# A minibinder against UPF0303 protein R02983

We begin with a 90-residue minibinder that rests its second and third helices against its target, UPF0303 protein R02983.

Target sequence: MNIDNDLRRIALQEQQLQFERFDLDTAWKLGATLRRMAGERKLGCVIDITLYSMQVFYAALDGATPDNPNWVRRKRNTVFRLFKSSYATGLSLLKQQTNLQAKLGLPDAEFAAHGGSFPIVVKGTGCIGAVTVSGLPQREDHNLVVEALAELLGADHDALKLES

Starting design: GLSAAEANKKQLELLAALDASIKAFVAFAKKYNSLDDPEKWDRLWDQFSADLVAANQNRKRYGHKFTEAVKKKNDDAFKKKVRLLNGVKF

Co-folded model of the target and the binder:
């Protein structure tokens, strides 16, 4: 019920929050948007943008912990493997009552199916990277990323955001 | 194989174990991050994961024999898992 609503909304987010082009200036703008939103709201988190194997933006805000970068890496790895947001992957696995290891043989040390990492997709190319937040409750990590993407892309956030 | 009565009783026991293990994990994870006590974090997560798999295996094998009350309890437990995990910082 609630999980199916979230999965449906995330599928819409992933379809619509795609880029015509994405260069390093775009990465800076996306990262800066996230940093501003998190800073204004006094959120303790870290922000990562990684294109394939190159990290192109990183910020840590007051209240972040050394645990956060580890979760960033593992959530990002899940996006790179599956080309879907880490929240959608986690919800899908819970719906199937399974986990990454049991279904896909993906170890917990390297992968995490929890909210906060979202694929960077360029139309006509595919997934080229991920934008990741860690430090908030997992659904809120996901929501912050989606809000920043919607702002940067000029998309209708109200139409795309998860229901309460 | 299990009778309908045995399968329904087993599912209720598995759901009770799952409820206890996810609550224990979430209670810990709301106070401590995974680096505060990695062994305890992993142990509680692994227990929850094992209980999830066990409940799912019994449901797949005997779900056609479940009463409507047990089916509803199984569905309610699933929704509770999502709500609880959404309170955790990963």
């Amino acid at each position: 019920m609630n999980i199916d609503n979230d999965l449906r909304r995330i599928a819409l987010q992933e379809q619509q929050l795609q880029f015509e082009r994405f260069d390093l200036d775009t990465a800076w703008k996306l990262g800066a948007t996230l940093r501003r939103m998190a800073g204004e709201r006094k959120l303790g988190c870290v922000i990562d943008i990684t294109l394939y194997s190159m990290q192109v933006f990183y910020a840590a805000l007051d209240g972040a912990t050394p645990d956060n970068p580890n979760w960033v890496r593992r959530k990002r790895n899940t996006v790179f493997r599956l080309f879907k947001s880490s929240y959608a992957t986690g919800l899908s696995l819970l719906k199937q009552q399974t986990n990454l290891q049991a279904k896909l043989g993906l170890p917990d040390a390297e992968f995490a199916a929890h909210g906060g990492s979202f694929p960077i997709v360029v139309k006509g190319t595919g997934c080229i990277g991920a934008v990741t937040v860690s430090g908030l409750p997992q659904r809120e990590d996901h929501n912050l990323v989606v809000e920043a993407l919607a702002e940067l892309l000029g998309a209708d956030h109200d139409a795309l955001k998860l229901e309460s | 194989g299990l009778s309908a009565a045995e399968a329904n009783k087993k599912q209720l026991e598995l759901l009770a174990a799952l409820d206890a293990s996810i609550k224990a994990f979430v209670a810990f994870a709301k106070k401590y991050n995974s680096l505060d006590d990695p062994e305890k974090w992993d142990r509680l997560w692994d227990q929850f994961s094992a209980d999830l798999v066990a409940a799912n295996q019994n449901r797949k094998r005997y779900g056609h024999k479940f009463t409507e009350a047990v089916k509803k309890k199984n569905d309610d437990a699933f929704k509770k898992k999502v709500r609880l995990l959404n309170g955790v910082k990963f």

The binder loop from Asn33 to Leu35 lies over target Pro66, Asp67 and Trp71. Helix 2 runs past target His114 and Gln97, while helix 3 meets target Ile3, Leu94 and Gln138. The binder ends in Phe90, whose ring sits against target Trp71, His114 and Gln138, and whose backbone hydrogen-bonds to target Lys75 and Ser134.

All structures and binding outcomes here are computed, with no experiment behind them. We build each design on the running best, initially the starting design, and compare the two.

## The tail and helix 2

Our first design is Lys79Leu + Phe90Glu. It is predicted to bind far less tightly than the running best. The binder can no longer be placed reliably on the target. Lys79, on helix 3, has no lasting contact to lose, whereas Glu90 puts a charge where a ring lay among aromatic neighbours. That makes position 90 the likelier cause, though the pair cannot prove it.

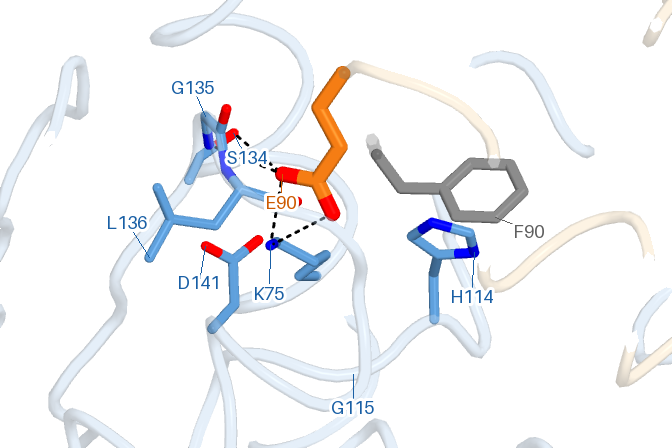
Phe90Glu, with the old side chain in gray, the new one in orange, and target residues including Lys75, His114 and Ser134 in blue. Each close-up shows one of several predicted models, with close polar atoms joined by dashes; only those that persist from model to model count as bonds in the text.

The Asn33Arg + Leu52Tyr variant is a weaker predicted binder than the running best. In the loop, Arg33 adds a hydrogen bond to target Thr65. On helix 2, Tyr52 keeps leucine's contact with target Gln97, reaches target Leu94 and hydrogen-bonds to the backbone of target Thr98. Meanwhile, binder Ser34 loses its backbone hydrogen bond to target Asp67. Notice that extra contacts need not mean a better design.

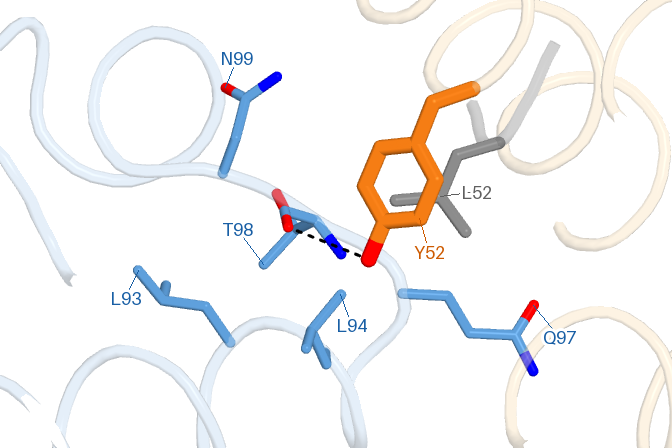
Leu52Tyr beside target Leu94, Gln97 and Thr98.

For Trp45Leu + Asn56Ser, both on helix 2, the prediction is a setback. Binder Trp45 leans on target His114, but the smaller leucine finds no stable partner. Ser56 trades asparagine's packing against target Gln97 for a hydrogen bond to that residue's backbone. Losing the broad tryptophan ring is a plausible cost, although either mutation could contribute.

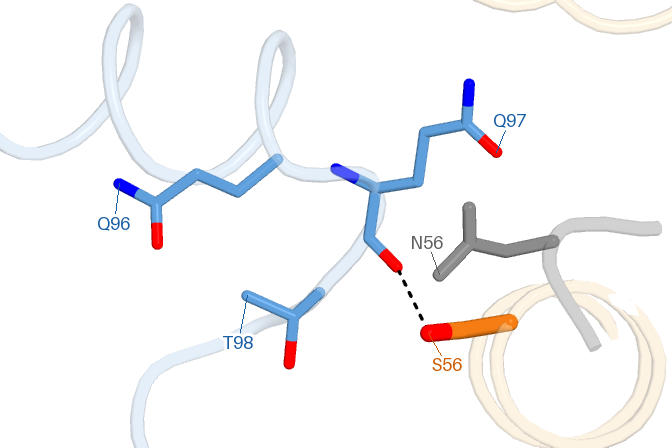
Asn56Ser near target Gln96, Gln97 and Thr98.

## Along helix 3

The predicted affinity of Phe78Val, set against the running best, comes out ahead. The phenylalanine touches target Ile3, Leu94 and Lys95. Valine meets target Gln97 instead, and binder Val82 gains contact with target Leu91. Perhaps the smaller side chain lets the helix settle more comfortably. We carry Phe78Val forward.

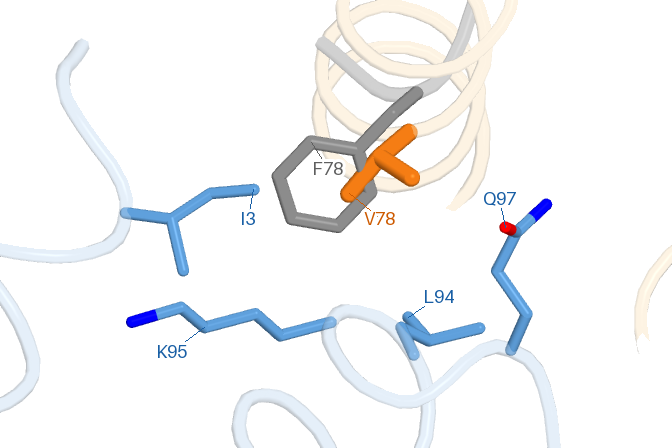
Phe78Val among target Ile3, Leu94, Lys95 and Gln97.

In the modelled complex, Leu85Pro is a strongly affinity-reducing change. Binder Leu85 rests against target Leu94 and hydrogen-bonds through its backbone to target Gln138; with proline, no dependable bound arrangement emerges. Proline lacks an amide hydrogen and restricts the backbone, so it probably distorts the end of helix 3 and the tail beyond.

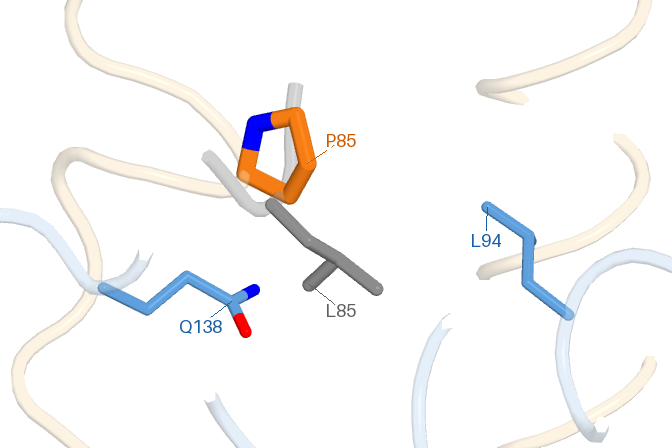
Leu85Pro with target Leu94 and Gln138.

## The loop and the helical face

Now we take Asn33Arg alone. This complex is predicted to hold about as tightly as the running best. Arg33 touches target Thr65 and turns a simple contact with target Asp67 into a salt bridge. Binder Ser34 gains a hydrogen bond to target Trp71 but again loses its backbone bond to target Asp67, so the effects may cancel. We keep Asn33, and suspicion for the earlier paired setback shifts toward Tyr52.

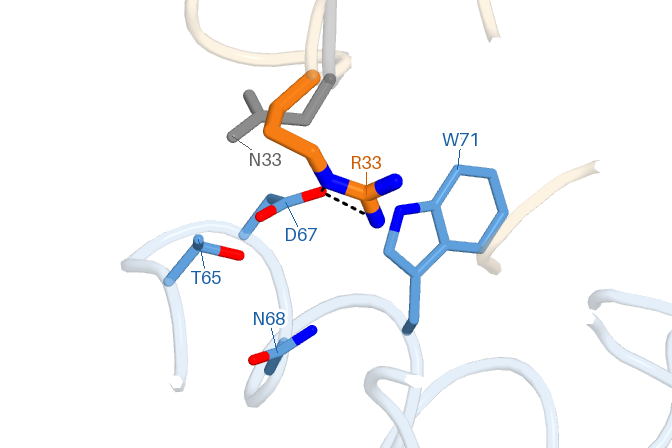
Asn33Arg near target Thr65, Asp67 and Trp71.

The Leu52Phe + Lys81Gln variant is essentially no different from the running best in predicted binding. Phe52 adds target Leu94 to leucine's contacts with target Gln97 and Thr98, while binder position 81 only grazes the surface before and after. A ring apparently fits at 52, hinting that tyrosine's difficulty lies in its hydroxyl, though the surrounding mutations differ. We keep neither change.

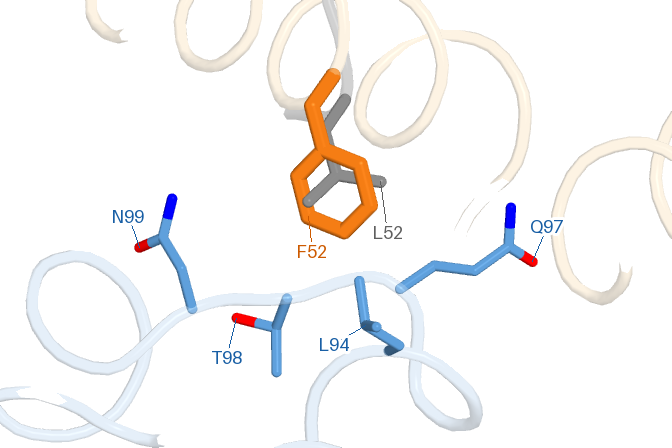
Leu52Phe beside target Leu94, Gln97 and Thr98.

For Asn74His + Gly87His, the computed verdict is a neutral change. Binder Asn74 hydrogen-bonds to target Gln97, and histidine simply lies against it. Binder position 87 only brushes target Pro137 with either residue. That hydrogen bond seems replaceable, and the running best stands.

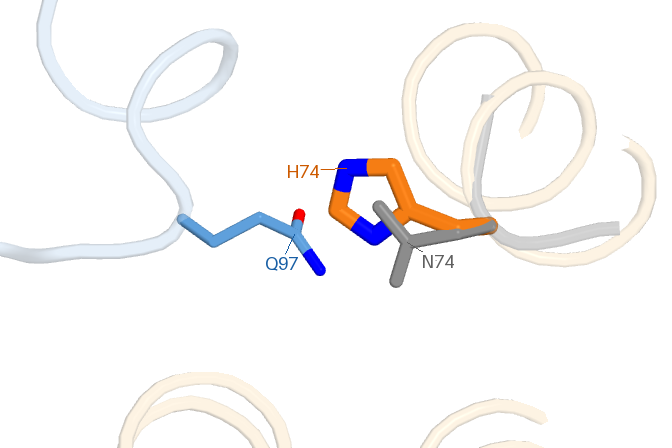
Asn74His next to target Gln97.

With Leu35Tyr + Lys79Glu, predicted affinity comes out ahead of the running best. Tyr35 preserves the loop's contacts with target Pro66 and Asp67 and extends to target Asn70. Glu79 settles against target Ile3, which lysine scarcely reaches. Binder Ser34 also engages target Trp71, while binder Asn86 loses its packing against target Tyr87. A better fit at either site could explain the gain, and we carry both mutations forward.

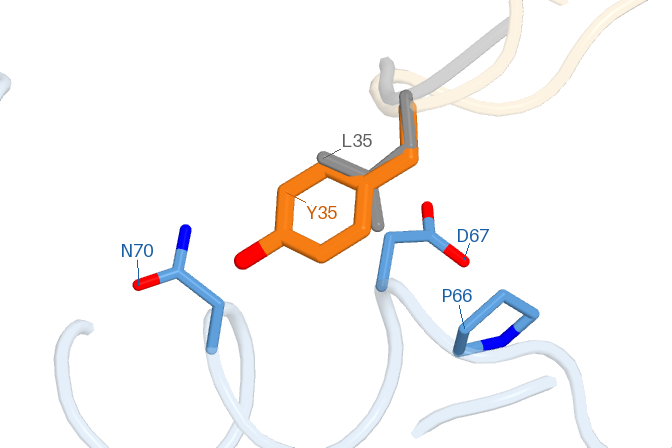
Leu35Tyr with target Pro66, Asp67 and Asn70.

For the bound minibinder, Asn56Gly + Lys81Ile is predicted to enhance affinity. Gly56 gives up asparagine's packing and hydrogen bond with target Gln97. Ile81 replaces a lysine at the fringe of the interface and makes hydrophobic contact with target Leu94. Nearby, binder Leu52 reaches target Leu94, binder Val53 meets target Ala102, and binder Arg59 hydrogen-bonds to the backbone of target Lys95, though binder Leu85 loses its bond to target Gln138. The new packing may outweigh the lost polar contacts. Both mutations join the running best.

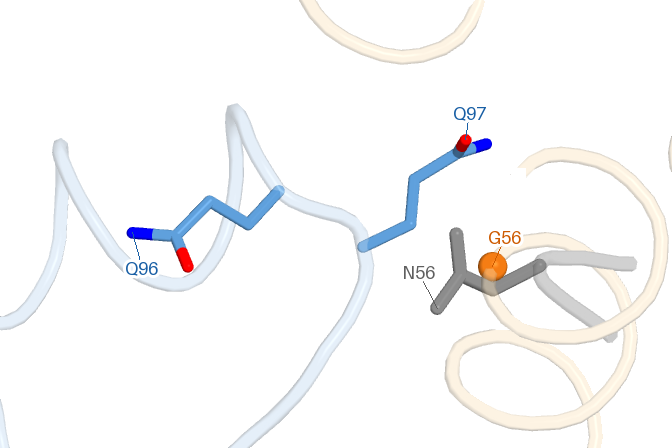
Asn56Gly near target Gln96 and Gln97.

## The tail and the polar contacts

The Phe90Ile complex is expected to hold about as tightly as the running best. Isoleucine retains the contacts with target Trp71 and His114 and the backbone hydrogen bonds to target Lys75 and Ser134. It gains a backbone bond to target Leu136 but leaves target Gln138, which also loses its bond to binder Val88. A nonpolar side chain seems sufficient here, even without a ring. Phe90 stays.

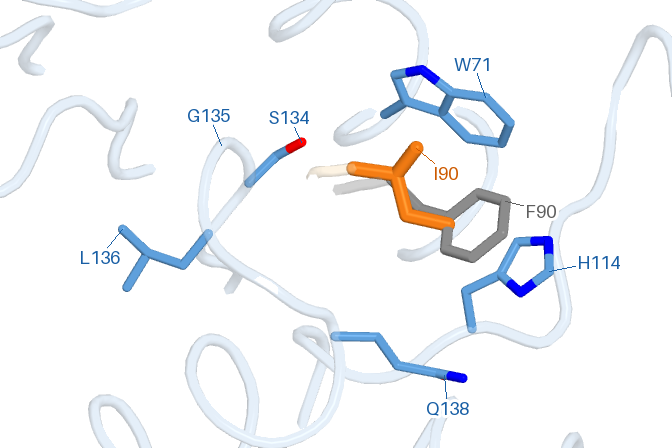
Phe90Ile among target Trp71, His114, Leu136 and Gln138.

The Tyr35Ser + Arg59Lys variant is much like the running best in predicted binding. Ser35 exchanges tyrosine's packing for hydrogen bonds to target Asp67. Lys59 loses arginine's hydrogen bonds to target Lys95 and Gln97, hardly reaching the latter. Either the changes offset each other or those contacts matter little, and we adopt neither.

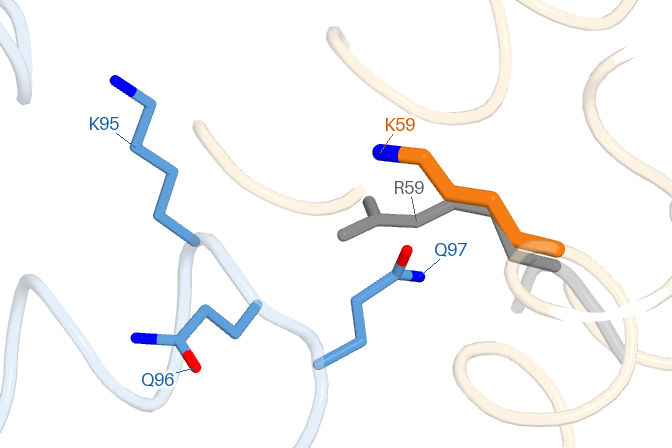
Arg59Lys beside target Lys95, Gln96 and Gln97.

For Tyr35Leu + Asn86Gln, the prediction is neutral. Leu35 covers target Pro66 and Asp67 as tyrosine does. Binder Asn86 hydrogen-bonds to target Tyr87 and Gln138, whereas glutamine bonds to target Arg139 and pairs its backbone with target Gln138 and Arg139. Restoring Leu35 without evident cost hints that Glu79 matters in the earlier gain, although Gln86 could be compensating. The running best is unchanged.

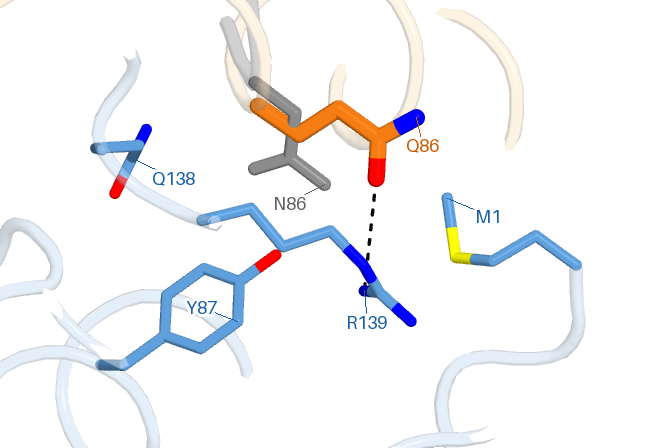
Asn86Gln with target Tyr87, Gln138 and Arg139.

The modelled affinity of Ser49Asp comes out about even with the running best. On helix 2, serine only skims target Asn99, while aspartate sits against it and forms a hydrogen bond. But its negative charge approaches target Asp108, which loses a hydrogen bond to binder Trp45. Repulsion may cancel the benefit, and we retain Ser49.

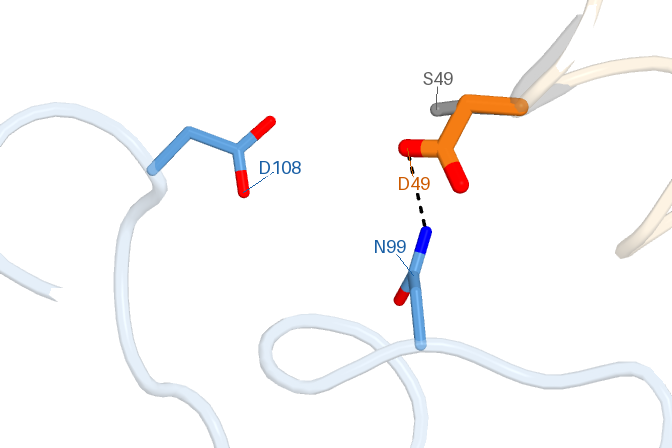
Ser49Asp near target Asn99 and Asp108.

In the computed complex, Leu52Thr + Asn86Trp is an affinity-neutral change. Thr52 stays against target Gln97 but exchanges target Leu94 for target Thr98. Trp86, despite its bulk, still hydrogen-bonds to target Tyr87 and touches target Arg139, while its backbone bonds to target Gln138. Binder Glu79 also picks up target Met1 and Asn2. The interface appears to accommodate both mutations, but we take neither forward.

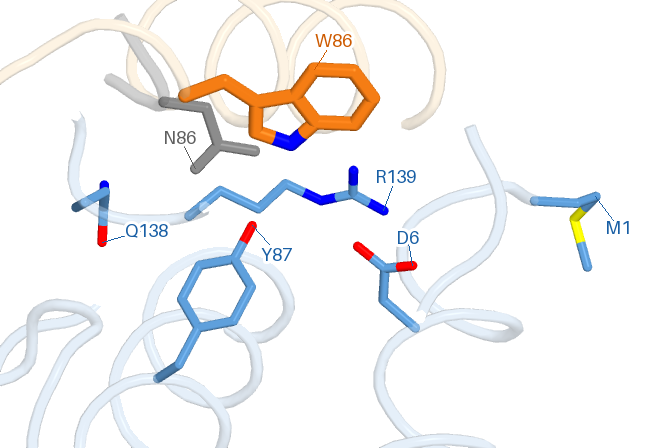
Asn86Trp among target Met1, Tyr87, Gln138 and Arg139.

## The interface as a whole

The overall best design is Leu35Tyr + Asn56Gly + Phe78Val + Lys79Glu + Lys81Ile. Its predicted binding is far better than that of the starting design, and its interface is modelled with confidence.

Final sequence: GLSAAEANKKQLELLAALDASIKAFVAFAKKYNSYDDPEKWDRLWDQFSADLVAAGQNRKRYGHKFTEAVKKKNDDAVEKIVRLLNGVKF

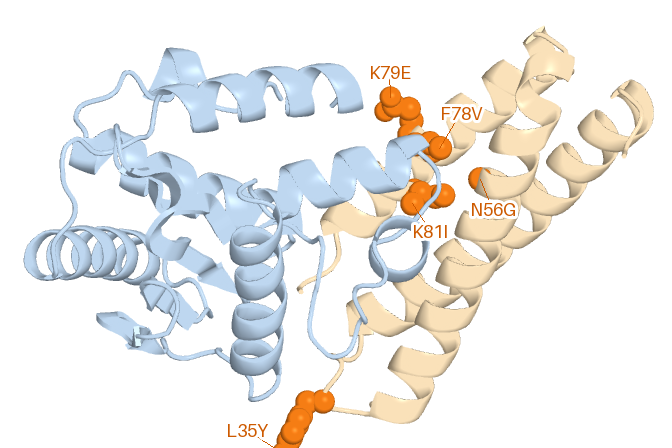
The whole final complex, with the target in pale blue, the binder in pale orange, and side chains that differ from the start as orange spheres.

So what does this target want? The predictions favor aliphatic side chains around target Leu94, supplied by binder Leu52, Ile81, Val82 and Leu85. Facing target Gln97, they prefer valine to phenylalanine at binder position 78, the only gain traced to a single mutation. Gly56 with Ile81, and Tyr35 with Glu79, are favored as pairs.

Around target Trp71 and His114, they favor keeping substantial nonpolar side chains: binder Trp45, and phenylalanine or isoleucine at position 90, whose backbone supplies hydrogen bonds. Binder positions 33, 35, 59, 74 and 86 appear more forgiving, and an extra salt bridge or hydrogen bond does not by itself ensure a gain.

The predictions argue most clearly against proline at binder position 85. On the less certain evidence of paired mutations, they also discourage glutamate at 90, tyrosine at 52 and shrinking Trp45.